The surface this binder covers on its target, a DUF1653 domain-containing protein from Megasphaera, is a largely hydrophobic stretch formed by a strand, nearby helices and connecting loops. The binder is a 73-residue minibinder with three helices and two strands. All structures and binding effects described here are computed, not measured.

Target sequence: MSQVKLHQMEGRFAFLDFDGYYQPMKALIQQMSDEGFVDEDWADAVPFLPSFAALTAFVLGRDLPRPGETWRHFKNYMYRILDLADDAETGETYVVYKTLYGEYRDFIRPLDMFLSEVDHDKYPDVRQKWRFEKTAGLCSWNPAISSQYLKK

Starting binder sequence: SLAREALRAFRRAFGPLASNPRYSELYELLARHFLAALEDGRIVPVRRPGGRPRFIIVHNPELAERVRREFVR

Predicted starting complex, target first:
């Protein structure tokens, strides 16, 4: 019965929880779900965002890129996600990725730019909505990613 | 007006819990934290162009200011 996506969130609220301040609340919700007081689907949908990277993805309504996934640039270049990394000086999060063409080189790009929409005024013939989109088929062969970027 | 929008979003998301005794403790906890955050300026509206606002609840005002700087332009 999938008729009710409930008022579960359309992503209207999130708790930003860098340092675990909200972990007791999250634990209470989980305990109540385990005891049958709250629907498990609702409890899992309450967003506790562990990082600005997670917040960026949340605002855009997108998932964070994960290591091993293959993503397509709107110009049809293909890339393998290697990791997410923070700039040690600025704190800005970057996507680390490898080209799947040419010399298979590694590059970085700011996460917010990586997850952003195509500028369709500049590229009116492009059908792809996002500058990078995940291709079909998940790959998770090497999880060399920091757990601080993924939900726990 | 911002407070009104935030209250409406809260009611939409969590209001159904208030009428169910099984969820009353969770609702009260969430409502208490929400109201405290609203009073302290710890709820930050963020949005995509053309989208409805999303409300980010943070635990301190300094973090709220950083969210505003980076996501509210």
């Amino acid at each position: 019965m999938s008729q009710v996506k409930l008022h579960q969130m359309e992503g209207r609220f999130a708790f930003l929880d860098f340092d675990g301040y909200y972990q007791p609340m999250k634990a209470l919700i989980q305990q109540m779900s385990d005891e049958g007081f709250v629907d498990e689907d609702w409890a899992d949908a309450v967003p506790f965002l562990p990082s600005f990277a997670a917040l960026t993805a949340f605002v855009l309504g997108r998932d964070l890129p994960r290591p091993g996934e293959t993503w397509r640039h709107f110009k049809n270049y293909m890339y393998r996600i290697l990791d997410l990394a923070d700039d040690a000086e600025t704190g800005e999060t970057y996507v680390v990725y490898k080209t799947l063409y040419g010399e298979y080189r590694d590059f970085i790009r700011p996460l917010d730019m990586f997850l952003s929409e195509v500028d369709h005024d500049k590229y009116p013939d492009v059908r792809q909505k996002w500058r990078f989109e995940k291709t079909a088929g998940l790959c998770s062969w090497n999880p060399a990613i920091s757990s601080q970027y993924l939900k726990k | 007006s911002l407070a009104r929008e935030a209250l409406r979003a809260f009611r939409r998301a969590f209001g159904p819990l208030a009428s169910n005794p099984r969820y009353s403790e969770l609702y009260e906890l969430l409502a208490r934290h929400f109201l405290a955050a609203l009073e302290d300026g710890r709820i930050v509206p963020v949005r995509r162009p053309g989208g409805r606002p999303r409300f980010i609840i943070v635990h301190n005002p300094e973090l709220a200011e950083r969210v505003r700087r980076e996501f509210v332009r």

Mutations are always in the binder, and target residues are labelled as such. Each round builds on, and is compared with, the best design so far, initially the starting sequence.

Round 1. What is the effect of glutamate in place of Arg12 and aspartate in place of Pro49?

Result: Predicted affinity is about the same, and neither is kept. In the first helix, Arg12 only grazes target His7, whereas glutamate forms a salt bridge with target Arg12. Loop position 49 makes no lasting contact either way. Losses elsewhere, including Phe14 against target Trp42, may offset the new charge pair.

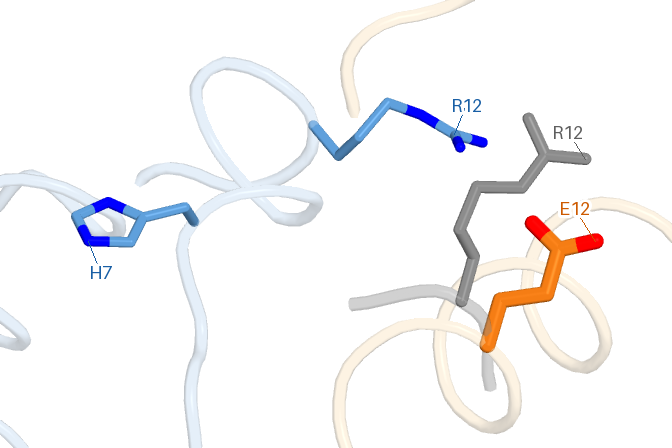
Glutamate in place of Arg12 near target His7 and Arg12, with the old side chain gray, the new one orange and target residues blue. Dashes in these pictures mark polar contacts in a single prediction; the description keeps to bonds found in a majority of the models.

Round 2. How does the binder fare with methionine in place of Val46 and Arg66, phenylalanine in place of Arg54, and glycine in place of Phe71?

Result: It ranks worse. The methionines keep their predecessors' partners, while Phe54 gives up a hydrogen bond to the backbone of target Phe58 for broader packing. Glycine has no side chain to cover target Phe52, Leu55 and Thr56 as Phe71 does, a plausible cost.

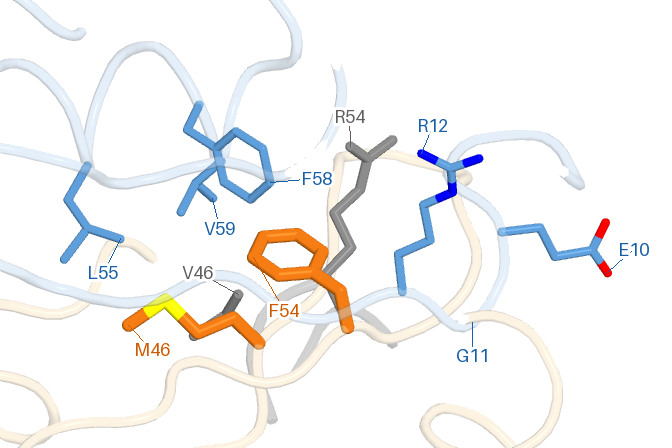
Phenylalanine in place of Arg54 and methionine in place of Val46, with target Arg12, Phe58 and Val59.

Round 3. What follows from arginine in place of Val58 and leucine in place of Phe71?

Result: Predicted affinity is far lower, and the binder cannot be placed reliably. Val58, just past the second strand, normally rests on target Leu16, where a long charged side chain may fit poorly. Leucine also offers the target helix less surface than Phe71, so either could be responsible.

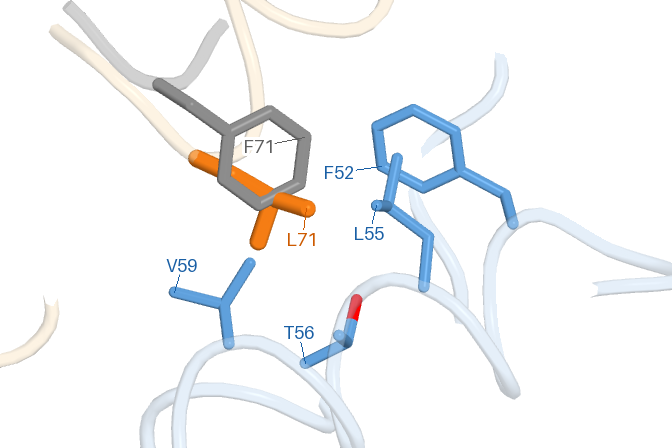
Leucine in place of Phe71, with target Phe52, Leu55, Thr56 and Val59.

Round 4. What about glutamine in place of Arg52 and tyrosine in place of Phe71?

Result: The ranking is essentially unchanged, so neither is adopted. Glutamine removes a positive charge near target Arg12. Tyrosine preserves the ring's packing and adds hydrogen bonds to target Thr56 and the backbone of target Phe52, but Ala9 and Phe10 leave target Phe13.

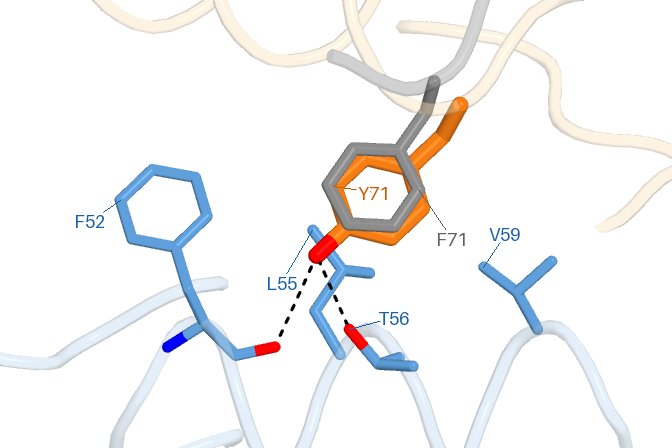
Tyrosine in place of Phe71, with target Phe52, Leu55 and Thr56.

Round 5. How does the calculation treat lysine in place of Leu17 and Arg22, arginine in place of Phe34, and alanine in place of Val58?

Result: The combination is disfavored. Lys17 loses target Trp42, Lys22 scarcely reaches target Phe37, and Ala58 only brushes target Leu16 and Tyr22. Arg34 still meets target Phe13, but the binder shifts, probably because several nonpolar contacts weaken together.

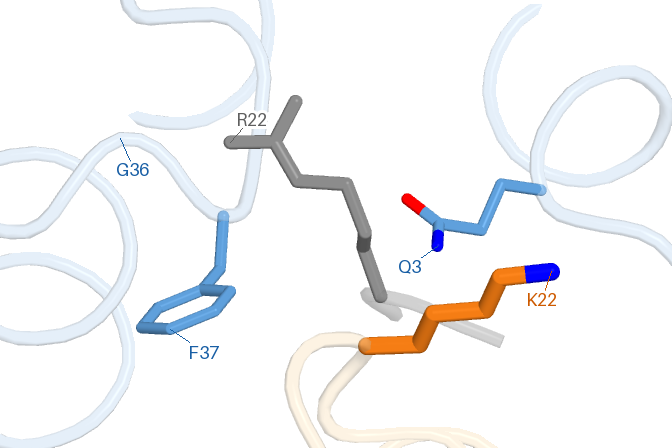
Lysine in place of Arg22, with target Gly36 and Phe37.

Round 6. What happens with serine in place of Phe14, glutamate in place of Tyr23, tryptophan in place of Phe55, and aspartate in place of Val58?

Result: These are expected to reduce affinity sharply, and no dependable complex emerges. In the starting design, Phe14 lies against target Trp42, Tyr23 against target Phe37, Phe55 against target Phe13, and Val58 against target Leu16. Polar replacements likely suit such greasy partners badly, and tryptophan may crowd the strand.

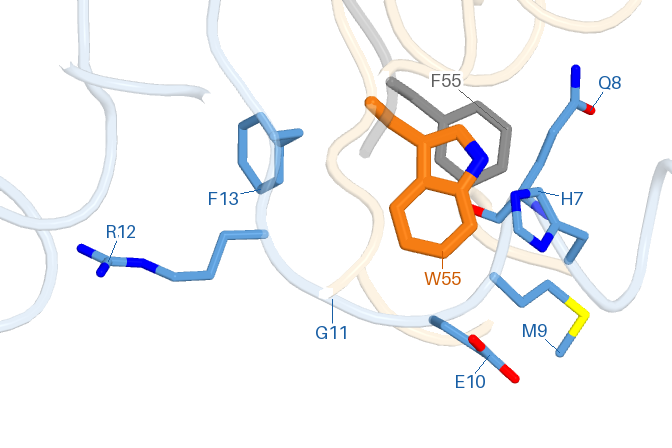
Tryptophan in place of Phe55, with target Gly11, Arg12 and Phe13.

Round 7. Where does the binder stand with arginine in place of Phe14, lysine in place of Arg48, alanine in place of Val67, and tryptophan in place of Phe71?

Result: It comes out behind in the prediction. Arg14 abandons target Trp42, Lys48 hardly reaches target Val59 and Leu60, and Ala67 loses target Leu55. Trp71 gains target Val59 and Leu60 but leaves target Phe52, apparently not enough to compensate.

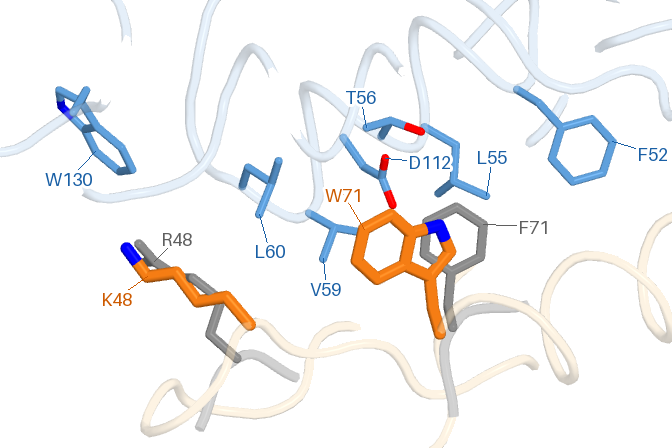
Tryptophan in place of Phe71 and lysine in place of Arg48, with target Phe52, Leu55, Val59 and Leu60.

Round 8. What comes of leucine in place of Ala13 and glutamate in place of Ile57?

Result: The pair is expected to enhance affinity and becomes the best design so far. Alanine barely reaches the target, whereas leucine sits against target Phe13 and Val46, its backbone hydrogen-bonding to target Trp42. Glu57 retains the strand's backbone pairing with target Ala14 and Leu16 and adds a hydrogen bond to target Tyr22. Either could contribute.

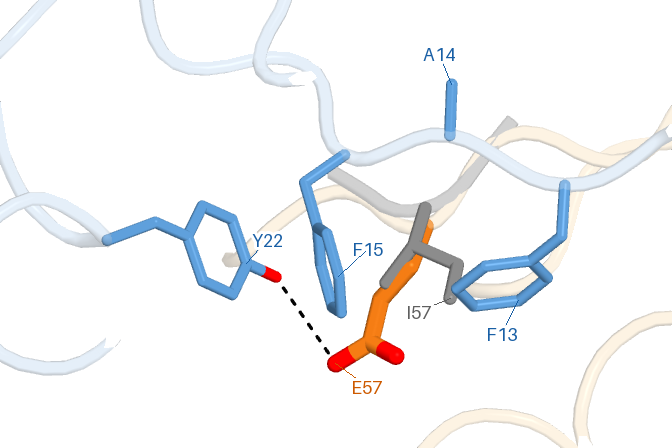
Glutamate in place of Ile57, with target Phe13, Ala14, Phe15 and Tyr22.

Round 9. What is the outcome with valine in place of Phe14 and lysine in place of Arg48?

Result: The design ranks far worse, with no trustworthy placement. In the best design so far, Phe14 spans target Phe15 and Trp42, and valine is probably too short for that. Arg48's salt bridge with target Glu117 may also be disturbed.

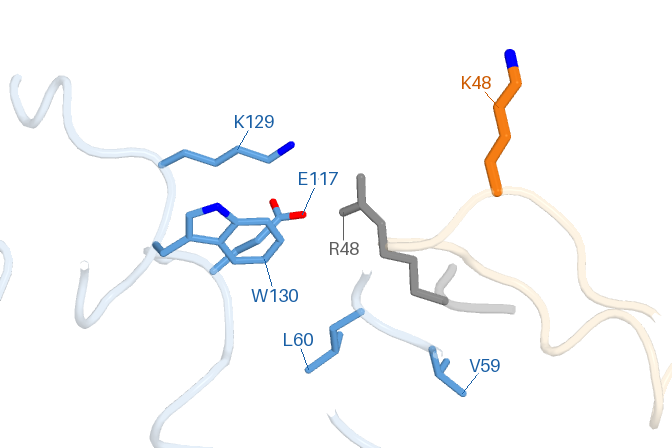
Lysine in place of Arg48, laid onto the earlier design's pose, with target Leu60, Glu117 and Trp130.

Round 10. How about lysine in place of Arg22 and valine in place of Leu26?

Result: Predicted affinity holds roughly steady, and neither is retained. Lysine lets go of target Phe37, while valine still reaches target Leu28. Arg48's salt bridge disappears too, suggesting that it and Arg22's contact are dispensable.

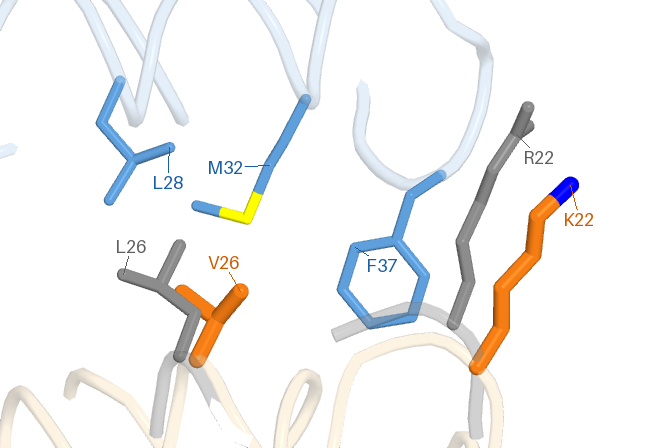
Valine in place of Leu26 and lysine in place of Arg22, with target Leu28, Met32 and Phe37.

Round 11. What is predicted for phenylalanine in place of Arg22 and Tyr23, histidine in place of Arg48, and methionine in place of Glu57?

Result: The variant comes out level and is set aside. Both phenylalanines keep their nonpolar contacts, and His48 retains only target Leu60. Met57 loses the hydrogen bond to target Tyr22 but keeps the backbone pairing. Packing and pairing seem to matter more here than polar side-chain links.

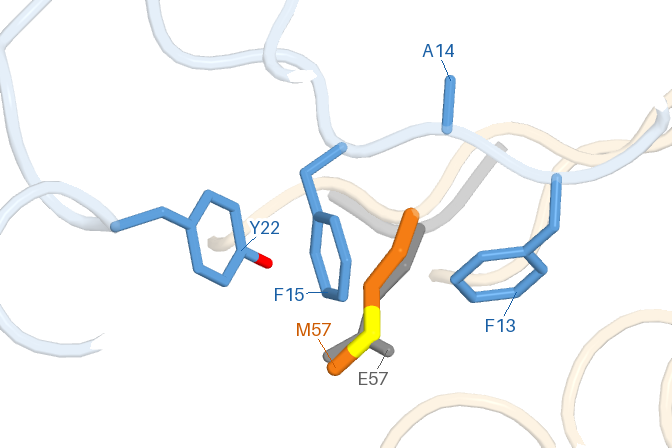
Methionine in place of Glu57, with target Phe13, Ala14, Phe15 and Tyr22.

Round 12. What do tyrosine in place of Leu13 and methionine in place of Phe34 do?

Result: Predicted affinity is lower. Tyrosine exchanges target Val46 for target Pro47 and hydrogen-bonds to the backbone of target Gly11. Methionine, in the second helix, still touches target Phe13. Poorer fit around that ring is possible, though the contacts show no clear cause.

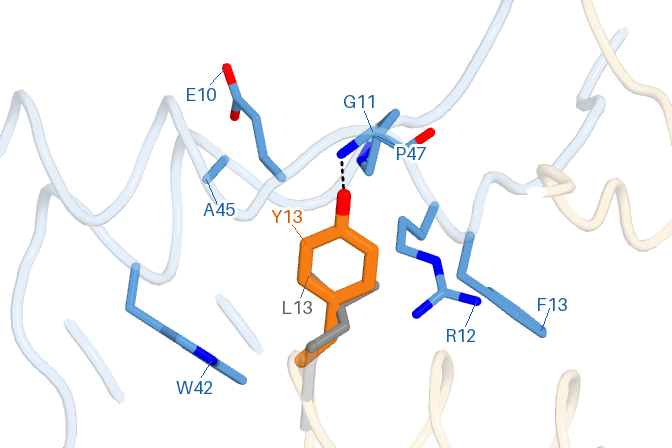
Tyrosine in place of Leu13, with target Gly11, Phe13, Trp42 and Pro47.

Round 13. What about phenylalanine in place of Leu13 and lysine in place of Phe55?

Result: The calculation strongly disfavors them and finds no convincing arrangement. A rigid ring may not fit where leucine meets target Phe13 and Val46. Lysine, meanwhile, brings positive charge to a position whose backbone pairs with target Arg12.

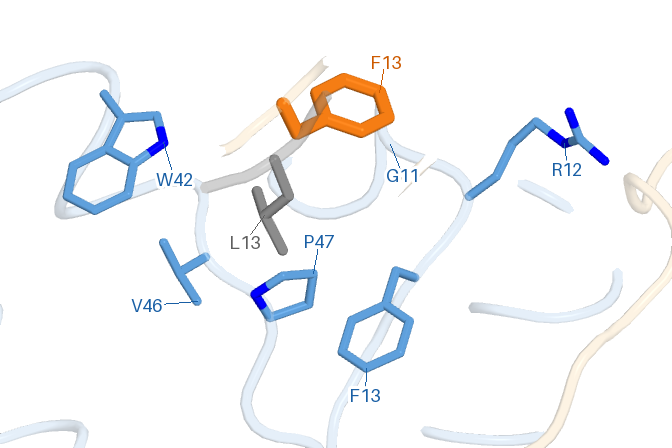
Phenylalanine in place of Leu13, laid onto the earlier design's pose, with target Phe13, Trp42 and Val46.

Round 14. How do asparagine in place of Phe10 and arginine in place of Leu63 compare?

Result: They rank worse. Asparagine still touches target Phe13, though with a smaller, polar group. In the third helix, Arg63 gains a salt bridge with target Asp19 but loses target Phe52, and His59's hydrogen bond to that aspartate disappears. The charge pair may not repay the lost hydrophobic cover.

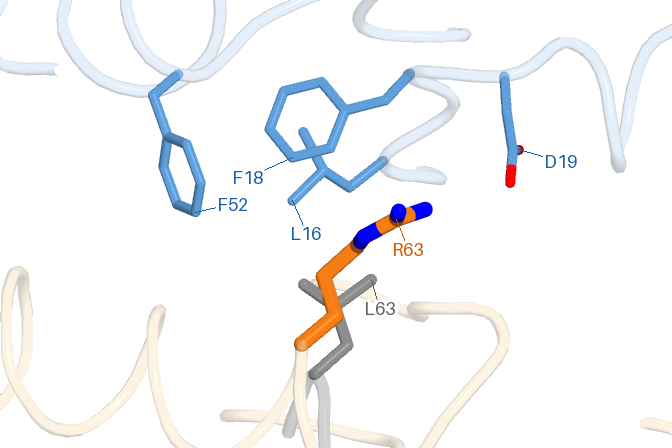
Arginine in place of Leu63, with target Leu16, Phe18, Asp19 and Phe52.

Round 15. What happens with tyrosine in place of Phe34 and Arg47, arginine in place of Val58, and phenylalanine in place of His59?

Result: The design falls far behind in the prediction, its placement uncertain. Phe34 normally meets target Phe13, His59 hydrogen-bonds to target Asp19, and Arg47 contributes little contact. Arg58, shared with round 3, is again a suspect beside target Leu16, though never tested alone.

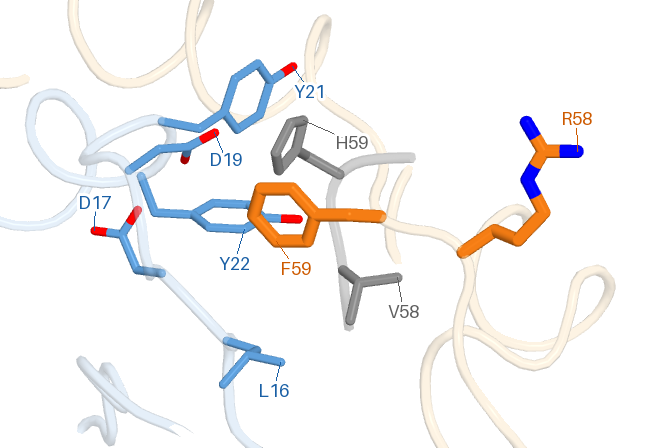
Phenylalanine in place of His59 and arginine in place of Val58, laid onto the earlier design's pose, with target Leu16, Asp19, Tyr21 and Tyr22.

Round 16. What is the effect of isoleucine in place of Val46, valine in place of Arg54, proline in place of His59, and arginine in place of Glu70?

Result: Predicted affinity is higher, and all four are carried forward. Ile46 adds target Leu55 to its contact with target Val59. Val54, well suited to a strand, stays on target Phe58 while removing a positive charge near target Arg12. Pro59 gives up target Asp19 but keeps target Tyr21 and Tyr22, and Arg70 adds a hydrogen bond to the backbone of target Gly91. Their shares cannot be separated.

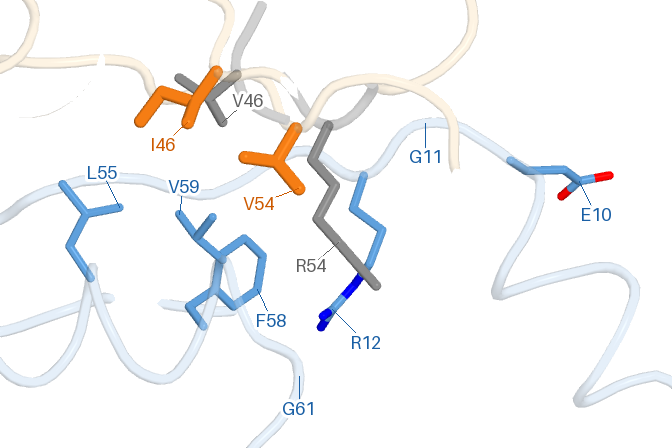
Valine in place of Arg54 and isoleucine in place of Val46, with target Arg12, Leu55, Phe58 and Val59.

Round 17. What follows from glycine in place of His33 and glutamate in place of Arg66?

Result: The calculation favors the pair, and both are kept. His33 only skims target Tyr21 and Tyr22, and glycine makes no persistent contact. Glu66 lies against target Phe52 as arginine does. Arg48 no longer sits near the like charge of target Arg12, but the contacts do not clearly explain the gain.

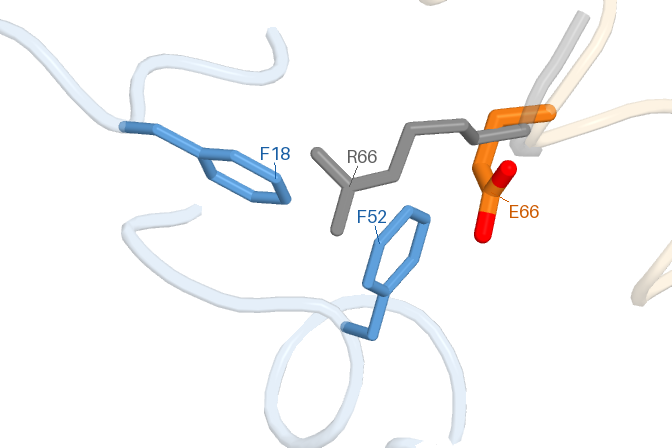
Glutamate in place of Arg66, with target Phe18 and Phe52.

Round 18. How does the binder fare with tyrosine in place of Phe10 and valine in place of Glu57?

Result: The pair is expected to reduce affinity. Tyr10 stays on target Phe13, and Val57 keeps the packing and strand pairing but loses the hydrogen bond to target Tyr22. Since round 11 tolerates that loss, Leu13's departure from target Phe13 and Trp42 may matter more.

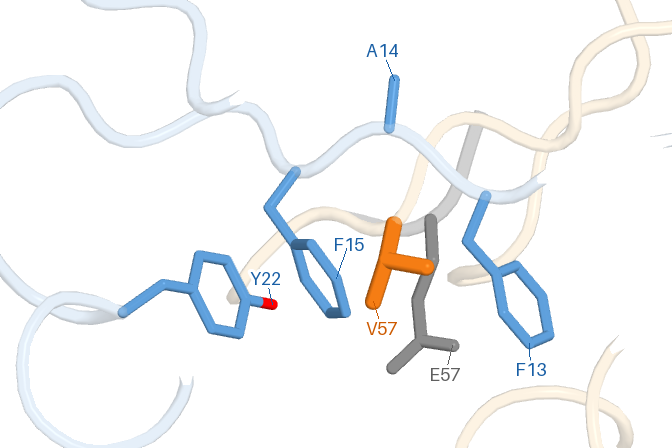
Valine in place of Glu57, with target Phe13, Ala14, Phe15 and Tyr22.

The best design overall comes from round 17 and also carries the mutations of rounds 8 and 16. It ranks far better than the start, with a confidently predicted interface.

Final binder sequence: SLAREALRAFRRLFGPLASNPRYSELYELLARGFLAALEDGRIVPIRRPGGRPVFIEVPNPELAEEVRRRFVR

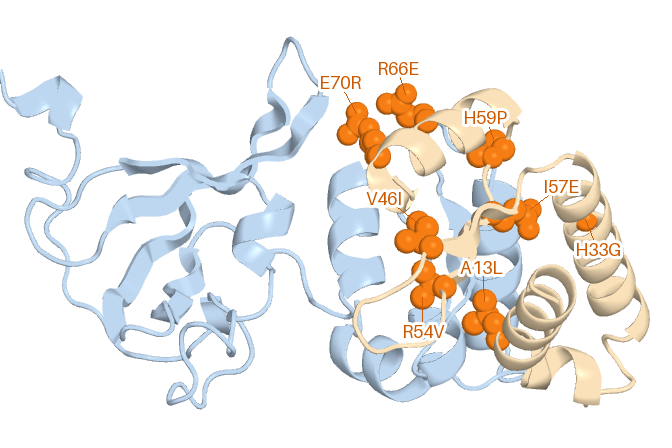
The whole final complex, with the target pale blue, the binder pale orange and side chains that differ from the start as orange spheres.

The predictions favor a binder that pairs its backbone, at positions 55 and 57, with target Arg12, Ala14 and Leu16, then surrounds that strand with fitted hydrophobic side chains. Although no mutation is tested alone, the pattern supports phenylalanine at 10, 34 and 55 and leucine at 13 around target Phe13, and phenylalanine at 14 against target Phe15 and Trp42. It also supports valine at 58 and leucine at 63 over target Leu16. Along the target helix from Phe52 to Val59, the preferred set is isoleucine at 46, valine at 54 and phenylalanine or tyrosine at 71. Position 57 accepts glutamate or methionine, and position 22 tolerates variety.

The calculations argue against charge at 14, 55, 58 or 63, aromatic rings at 13, and smaller side chains at 14, 58 or 71. An added salt bridge or hydrogen bond appears to offer little when nonpolar packing is lost along with it.